Case Study: A Minibinder against a Burkholderiales DNA-Binding Protein

The target is a DNA-binding protein from Burkholderiales; the sequence shown may be one domain of it. The binder is a minibinder of 63 residues.

Target sequence: MTDDLARELNEQFVQQFGPILSSAELVKALGYSSMAAYRQAITRDTVPVPLFQIRNRRGRFALARDVAIWLSEQRRSATMGGSARSTNDAK

Starting binder sequence: MSKKELAEENLKEAKNVHRWIERERRRVASGEGKSPYSPAEMKEILSYTSELIESYKEIIKNQ

The predicted pose of the binder on its target:
Amino acid sequence: MTDDLARELNEQFVQQFGPILSSAELVKALGYSSMAAYRQAITRDTVPVPLFQIRNRRGRFALARDVAIWLSEQRRSATMGGSARSTNDAK
Amino acid sequence: MSKKELAEENLKEAKNVHRWIERERRRVASGEGKSPYSPAEMKEILSYTSELIESYKEIIKNQ
């Protein structure tokens, strides 16, 4: 199923930040309250999108597409009224 | 979605990112604008996406 919201979000992320997001963008896009909260999530393996490392670059990265898909799924879950998303650091 | 179908979607995305960075490098080289990525970063991203493309092609081939 093609998700128009996911596609639109990806286009906006790519336009603003490029197709690969670094930690600063990921903290905000994934809804972490701080860089420290995001780093804890990495340690606990609870970041909701695939992270990868790039040679000669510090930190972790993610594809804008994957973040956009995840965000669209969070919105869909919320409109289904099923579960309140309860996260300490990722929303 | 099958393992093959997932690999095909991931291959498509890896190619999209690779082409985007190739275009970005040409834009910067011709003086048409700034990029959020340095030339060194773009080189490493192209290397990374090339490896992903080959990996996904291998998965698809072996189905």

Structures and outcomes alike are computed: each effect is a structure prediction model's view of the interface, and no experiment has confirmed it.

The site combines helical target residues, such as Val14 and Phe17, with loops that carry Gly18 to Ile20 and Phe52 to Arg57. In the starting model, helix 1 of the binder places Val17 and Trp20 against the apolar part, around target Val14, Pro19 and Ile20, while Glu13 lies against target Arg65. In the binder's loop, Pro36 touches target Phe17, and Tyr37 hydrogen-bonds to the backbone of target Phe17 and Ile20. On helix 2, Glu41 forms a salt bridge with target Arg57, Glu44 meets target Arg55 and Asn56, Ile45 meets target Ile20, and Tyr48 covers target Phe52. Each round below changes the current lead, which at first is this design.

1. The first round makes Glu41Ala/Glu44Leu on binder helix 2. Glu41 pairs with target Arg57; Glu44 lies along target Arg55 and hydrogen-bonds to target Asn56. Predicted binding after Glu41Ala/Glu44Leu is far worse than that of the current lead, which stays in place. The model no longer settles on a reliable arrangement, so no new contacts can be read. A likely reason is that two acids facing arginines give way to uncharged side chains.

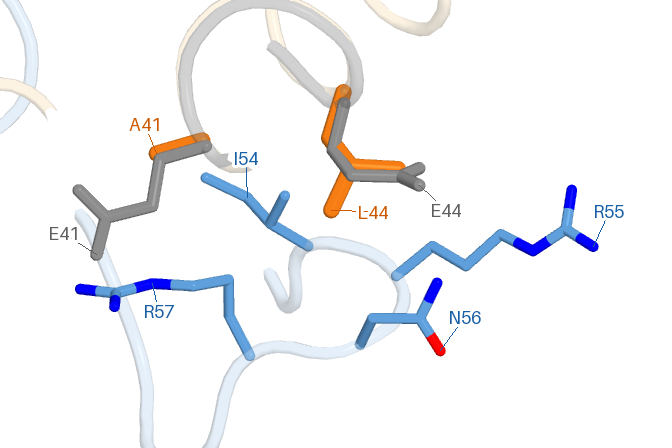
Binder changes Glu44Leu and Glu41Ala laid onto the earlier design's pose, with the old side chains gray, the new ones orange, and target Ile54, Arg55, Asn56 and Arg57 blue. Each close-up shows one of several predicted models, with close polar atoms joined by dashes; the text goes by what most predictions agree on, which may be fewer bonds.

2. The next round is Glu44Gln/Tyr48Val, again on binder helix 2. Glu44 has the contacts just described, and Tyr48, one turn further along, covers target Phe52. The computed annotation for Glu44Gln/Tyr48Val: strongly affinity-reducing. The lead is kept, and the variant's own contacts remain unresolved. Gln44 lacks the negative charge and Val48 the aromatic ring; either loss may matter, and the pair does not separate them.

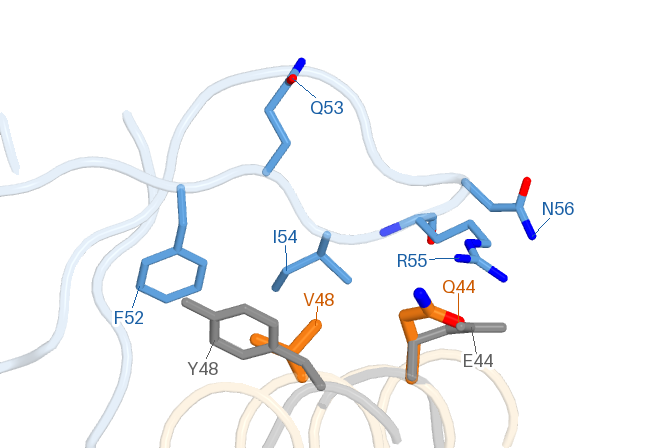
Binder changes Glu44Gln and Tyr48Val, shown with target Phe52, Gln53, Ile54, Arg55 and Asn56.

3. This round combines Glu9Phe, near the start of binder helix 1, with Glu44Gln. Glu9 makes only slight contact with target Arg65, whereas Glu44 engages target Arg55 and Asn56. It is through Glu9Phe/Glu44Gln that the binder is modified, and its predicted affinity for the target falls sharply. The lead does not change. With the binding pose uncertain, the contacts give no direct explanation, though both changes remove negative charge from an arginine-rich site.

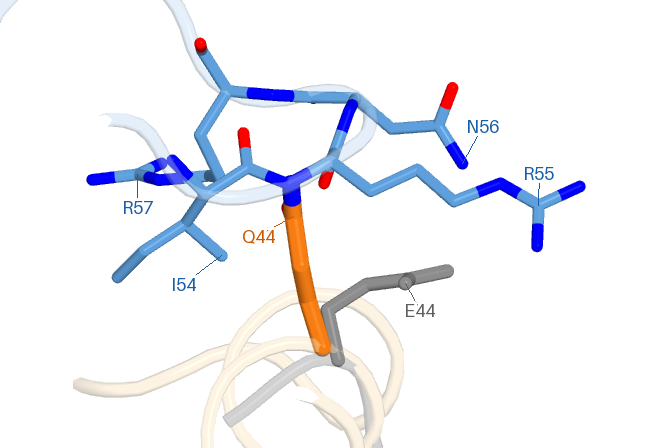
Binder change Glu44Gln laid onto the earlier design's pose, beside target Ile54, Arg55, Asn56 and Arg57.

4. Here the changes are Glu13Tyr/Glu44Asp. Glu13, on binder helix 1, lies against target Arg65; Glu44, on helix 2, touches target Arg55 and Asn56. Mutant Glu13Tyr/Glu44Asp; target binding is predicted to be enhanced, and this variant becomes the current lead. Tyr13 now hydrogen-bonds to target Asn10 and packs on target Leu63 and Arg65, while Asp44 forms a salt bridge with target Arg57. Elsewhere, binder Tyr48 gains contact with target Ile54, and binder Glu51 pairs with target Arg55. The tyrosine probably helps by offering both a ring and a polar hydroxyl, but the two changes are not tested apart.

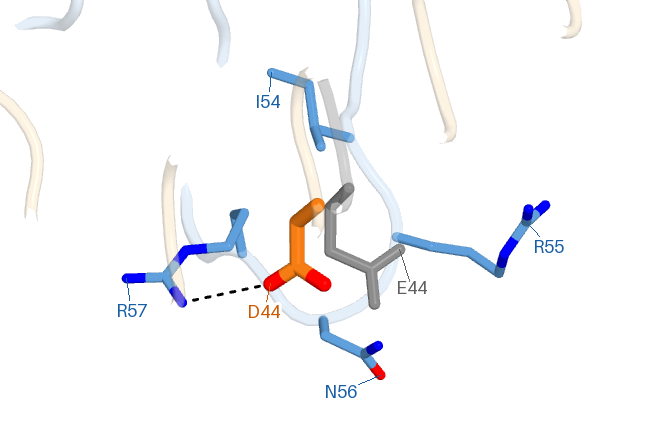
Binder change Glu44Asp, with target Ile54, Arg55, Asn56 and Arg57.

5. Both of those positions change again in Tyr13Asp/Asp44Tyr. In the current lead, Tyr13 contacts target Asn10, Leu63 and Arg65, and Asp44 pairs with target Arg57. Predicted binding after Tyr13Asp/Asp44Tyr is far worse than that of the current lead, so the lead is retained. No trustworthy pose emerges. One plausible reading is that Asp13 lacks the ring that covers target Leu63, while Tyr44 lacks the charge that answers target Arg57.

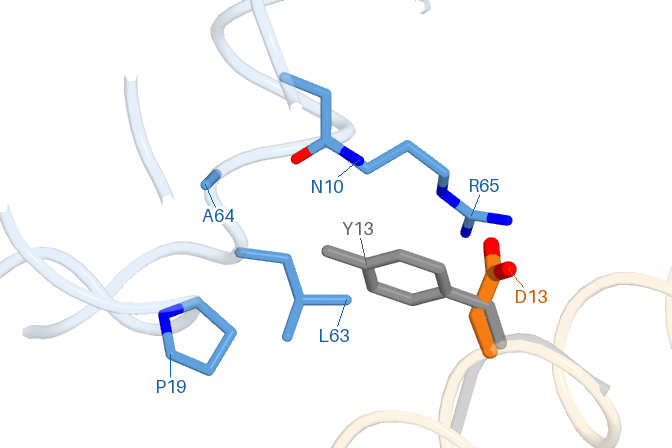
Binder change Tyr13Asp laid onto the earlier design's pose, near target Asn10, Pro19, Leu63, Ala64 and Arg65.

6. Two aromatic residues of binder helix 1 are altered in Tyr13Trp/Trp20Leu. Tyr13 has the contacts given above, and Trp20 packs on target Val14, Gly18 and Pro19. The expected annotation for Tyr13Trp/Trp20Leu: strongly affinity-reducing. The lead stands. The model cannot place the variant with confidence. Leu20 offers a smaller, non-aromatic surface and Trp13 a bulkier one, so either change could be the source of the difficulty.

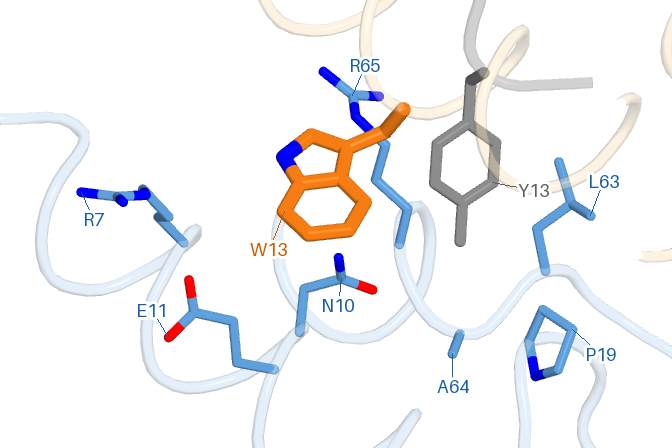
Binder change Tyr13Trp, with target Arg7, Asn10, Glu11, Pro19, Leu63, Ala64 and Arg65.

7. On binder helix 2, the round makes Ala40Gln/Tyr48Arg. Ala40 only grazes target Arg57, while Tyr48 packs on target Phe52 and Ile54. It is through Ala40Gln/Tyr48Arg that the binder is modified, and its modelled affinity for the target drops steeply. The lead carries on unchanged. New contacts cannot be assigned, but a positive charge at position 48 seems poorly suited to apolar neighbors in a region already rich in arginine.

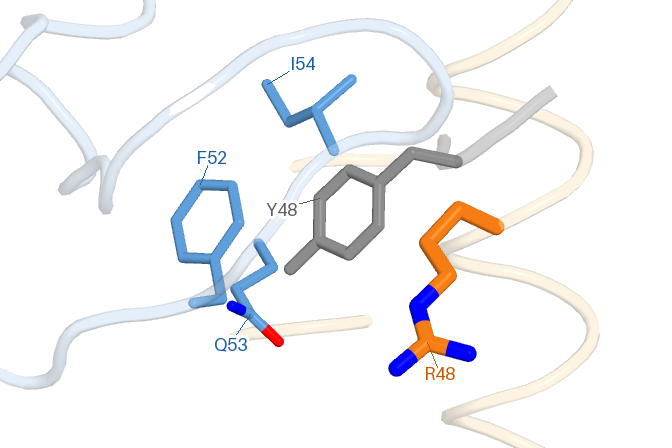
Binder change Tyr48Arg, with target Phe52, Gln53 and Ile54.

8. Attention returns to binder helix 1 with Glu9Asp/Ile21Phe. Glu9 has only a marginal contact with target Arg65, and Ile21 a similarly light one with target Pro19. Mutant Glu9Asp/Ile21Phe; target binding is computed to be enhanced, and the variant replaces the current lead. Asp9 now forms a salt bridge with target Arg65, and Phe21 packs on target Pro19 and Ile20. Binder Pro36 loses most of its contact with target Phe17. The larger apolar surface of Phe21 and the new charge pairing both fit the improvement, though their shares are unknown.

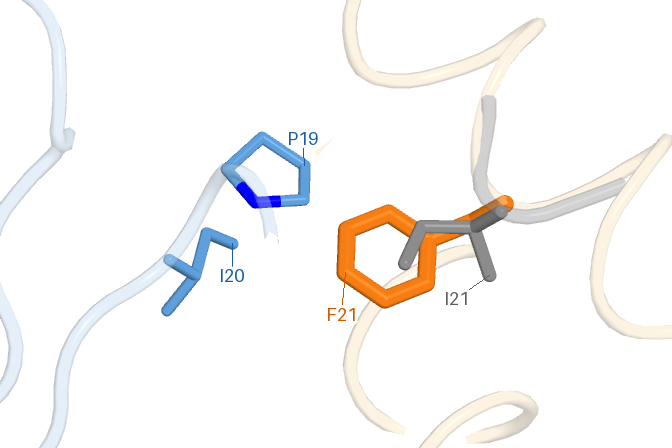
Binder change Ile21Phe, beside target Pro19 and Ile20.

9. The changes are now Asp44Ser/Tyr48Lys on binder helix 2. Asp44 holds its salt bridge with target Arg57, and Tyr48 packs on target Phe52 and Ile54. Predicted binding after Asp44Ser/Tyr48Lys is much worse than that of the current lead, which is not replaced. The variant's interface is left undefined. Ser44 removes a negative charge and Lys48 adds a positive one, probably an unfavorable shift beside target arginines.

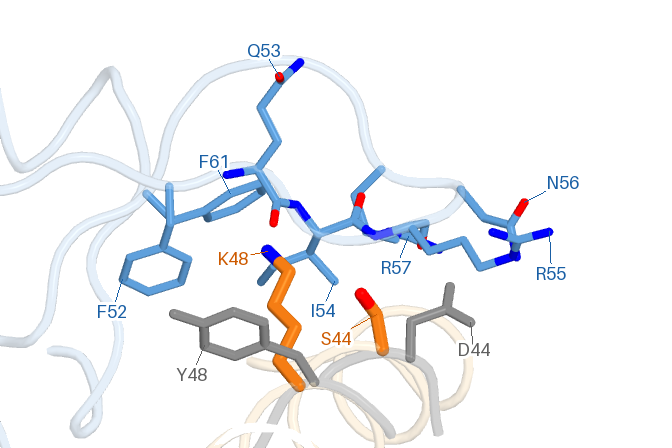
Binder changes Tyr48Lys and Asp44Ser laid onto the earlier design's pose, with target Phe52, Gln53, Ile54, Arg55, Asn56, Arg57 and Phe61.

10. This round pairs Asp9Tyr with Asp44Glu. Asp9 forms a salt bridge with target Arg65, and Asp44 does the same with target Arg57. The modelled annotation for Asp9Tyr/Asp44Glu: strongly affinity-reducing. The lead is held. No firm set of contacts replaces the old ones. Tyr9 gives up the charge facing target Arg65, a likely handicap; Glu44 keeps its charge but is longer, and its part in the result is unclear.

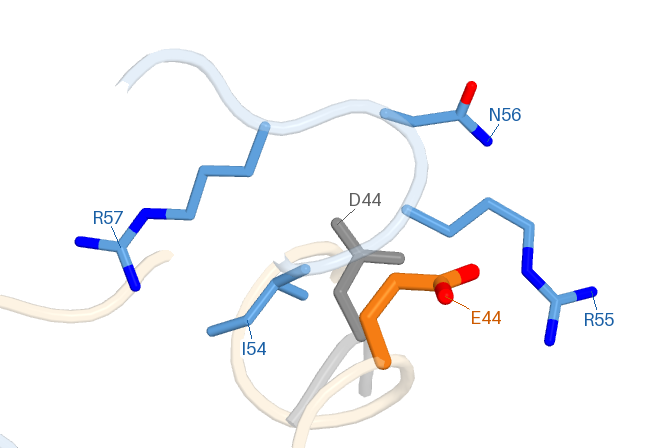
Binder change Asp44Glu, with target Ile54, Arg55, Asn56 and Arg57.

11. Two tyrosines lose only their hydroxyl groups in Tyr37Phe/Tyr48Phe. In the binder's loop, Tyr37 hydrogen-bonds to the backbone of target Phe17 and Ile20 and packs on target Gly18 and Pro19; Tyr48, on helix 2, covers target Phe52 and Ile54. It is through Tyr37Phe/Tyr48Phe that the binder is modified, and its expected affinity for the target falls heavily. The lead remains. The pose is too uncertain to interpret, but Phe37 cannot make the side-chain hydrogen bonds of Tyr37, which may explain much of the loss.

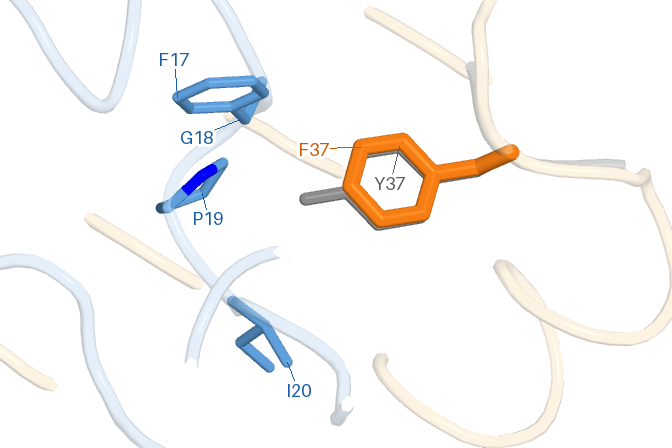
Binder change Tyr37Phe laid onto the earlier design's pose, near target Phe17, Gly18, Pro19 and Ile20.

12. Next comes Pro36Ser/Asp44Gly. Pro36, in the binder's loop, has only a faint contact with target Phe17, while Asp44 is paired with target Arg57. Mutant Pro36Ser/Asp44Gly; target binding is predicted to be greatly diminished, and the lead is unaltered. The model commits to no clear interface. Gly44 has no side chain with which to answer target Arg57, a probable contributor, although Pro36Ser cannot be excluded.

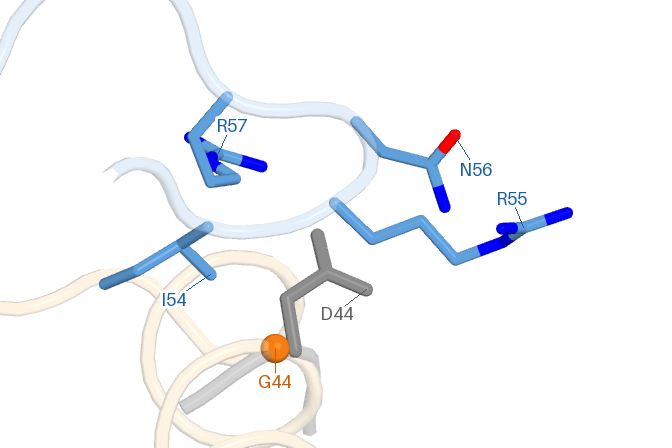
Binder change Asp44Gly laid onto the earlier design's pose, with target Ile54, Arg55, Asn56 and Arg57.

13. Asp44Val/Tyr48Arg alters the same face of binder helix 2. Asp44 pairs with target Arg57, and Tyr48 packs on target Phe52 and Ile54. Computed binding after Asp44Val/Tyr48Arg is far worse than that of the current lead, and the lead is carried forward. Contacts for the new side chains stay unknown. The likely problem is electrostatic: an acid disappears and a base arrives close to target arginines.

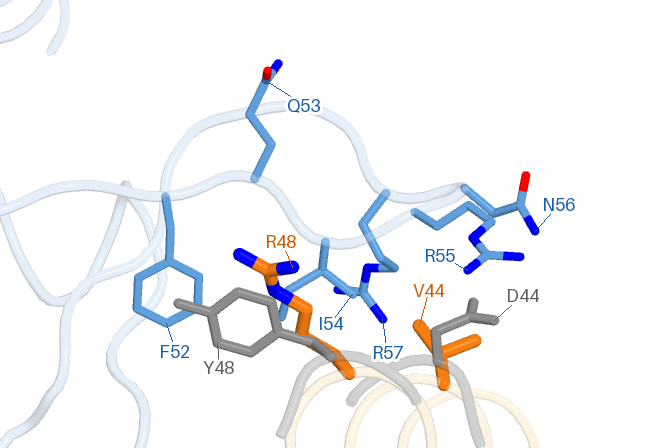
Binder changes Tyr48Arg and Asp44Val, with target Phe52, Gln53, Ile54, Arg55, Asn56 and Arg57.

14. On binder helix 1, the round makes Asn10Phe/Tyr13Ser. Binder Asn10 hydrogen-bonds to target Arg65; Tyr13 hydrogen-bonds to target Asn10 and packs on target Leu63 and Arg65. The predicted annotation for Asn10Phe/Tyr13Ser: strongly affinity-reducing. The lead keeps its place. The binding mode is not resolved. Ser13 retains a hydroxyl but has no ring, and Phe10 cannot hydrogen-bond through its side chain, so both changes plausibly weaken this corner.

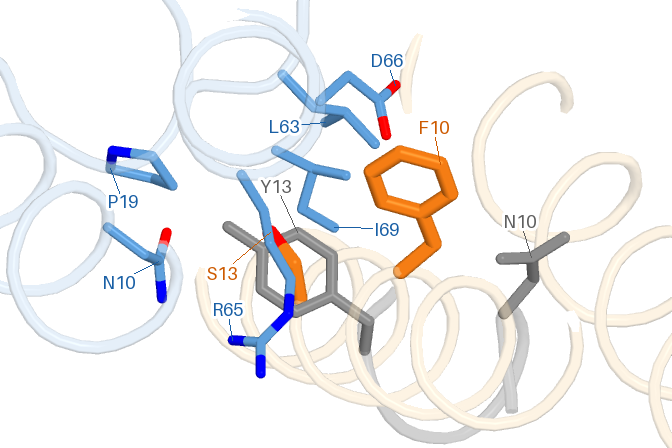
Binder changes Tyr13Ser and Asn10Phe, with target Asn10, Pro19, Leu63, Arg65, Asp66 and Ile69.

15. The helix 2 acids change together in Glu41Asp/Asp44Tyr. In the current lead, both Glu41 and Asp44 pack on target Arg57, and Asp44 also forms a salt bridge with it. It is through Glu41Asp/Asp44Tyr that the binder is modified, and its modelled affinity for the target falls far. The lead is preserved. The prediction offers no dependable contacts. Tyr44 loses the negative charge, a likely factor, while Asp41 keeps it on a shorter side chain.

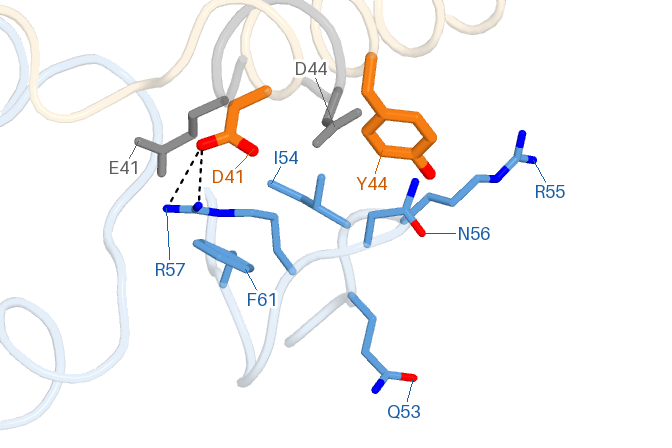
Binder changes Asp44Tyr and Glu41Asp, with target Gln53, Ile54, Arg55, Asn56, Arg57 and Phe61.

16. Tyr13Phe/Glu41Asp joins a change on binder helix 1 to one on helix 2. Tyr13 contacts target Asn10, Leu63 and Arg65, and Glu41 packs on target Arg57. Mutant Tyr13Phe/Glu41Asp; target binding is expected to be severely diminished, leaving the lead as it was. Where the new side chains would sit is uncertain. Phe13 keeps the ring but lacks the hydroxyl, which suggests that the polar contact with target Asn10 matters, unless the shorter Asp41 is to blame.

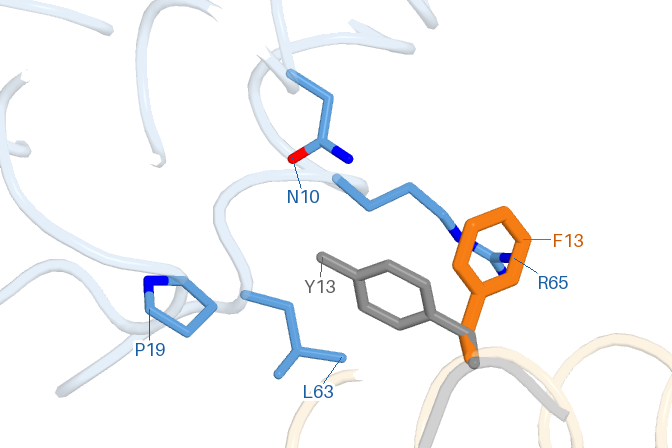
Binder change Tyr13Phe laid onto the earlier design's pose, with target Asn10, Pro19, Leu63 and Arg65.

17. The changes here are Asp9Asn/Tyr48Trp. Asp9 pairs with target Arg65, and Tyr48 packs on target Phe52 and Ile54. Predicted binding after Asp9Asn/Tyr48Trp is far worse than that of the current lead, which again stays. The model finds no settled pose. Asn9 is similar in size to Asp9 but uncharged, so the lost salt bridge is a reasonable suspect; the contacts do not show whether the larger Trp48 also interferes.

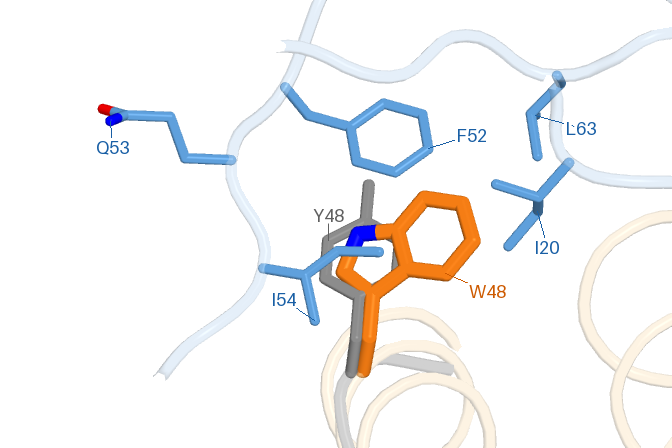
Binder change Tyr48Trp laid onto the earlier design's pose, with target Ile20, Phe52, Gln53, Ile54 and Leu63.

The overall best is therefore the design from round 8, which carries Glu9Asp, Glu13Tyr, Ile21Phe and Glu44Asp relative to the start. Its predicted binding is far better than the starting design's, and its modelled interface is confident.

Final binder sequence: MSKKELAEDNLKYAKNVHRWFERERRRVASGEGKSPYSPAEMKDILSYTSELIESYKEIIKNQ

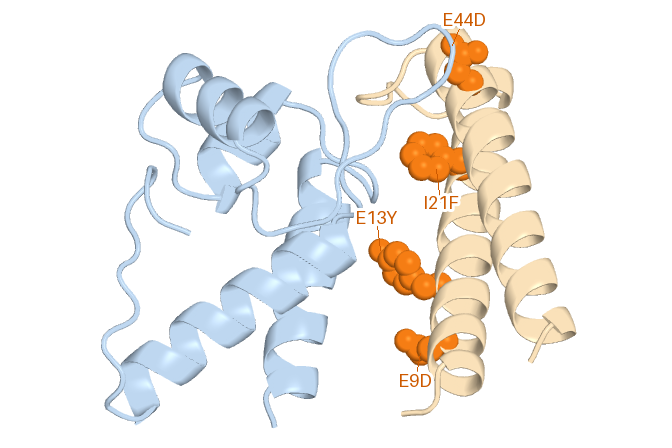
The whole final complex, with the target pale blue, the binder pale orange, and the side chains that differ from the start shown as orange spheres.

What the predictions favor is a binder that matches two kinds of surface. Against the apolar patch around target Val14, Pro19 and Ile20, they favor binder Val17, Trp20 and Phe21, with Tyr37 supplying hydrogen bonds to the target's backbone. Against target Arg57 and Arg65, they favor acids: Asp44 and Asp9 form the salt bridges, and Glu41 lies along Arg57. At position 13, tyrosine combines a ring over target Leu63 and Arg65 with a hydrogen bond to target Asn10, beside which binder Asn10 bonds to target Arg65. Tyr48 suits target Phe52 and Ile54.

The predictions advise against uncharged side chains at positions 9 and 44, and against basic ones at 48. Similarity alone is no safeguard: variants with Phe13, Trp13, Phe48, Trp48 or Asp41 all fare far worse. Yet every round changes two residues at once, so these are lessons about combinations, and the weight of any single position remains an inference.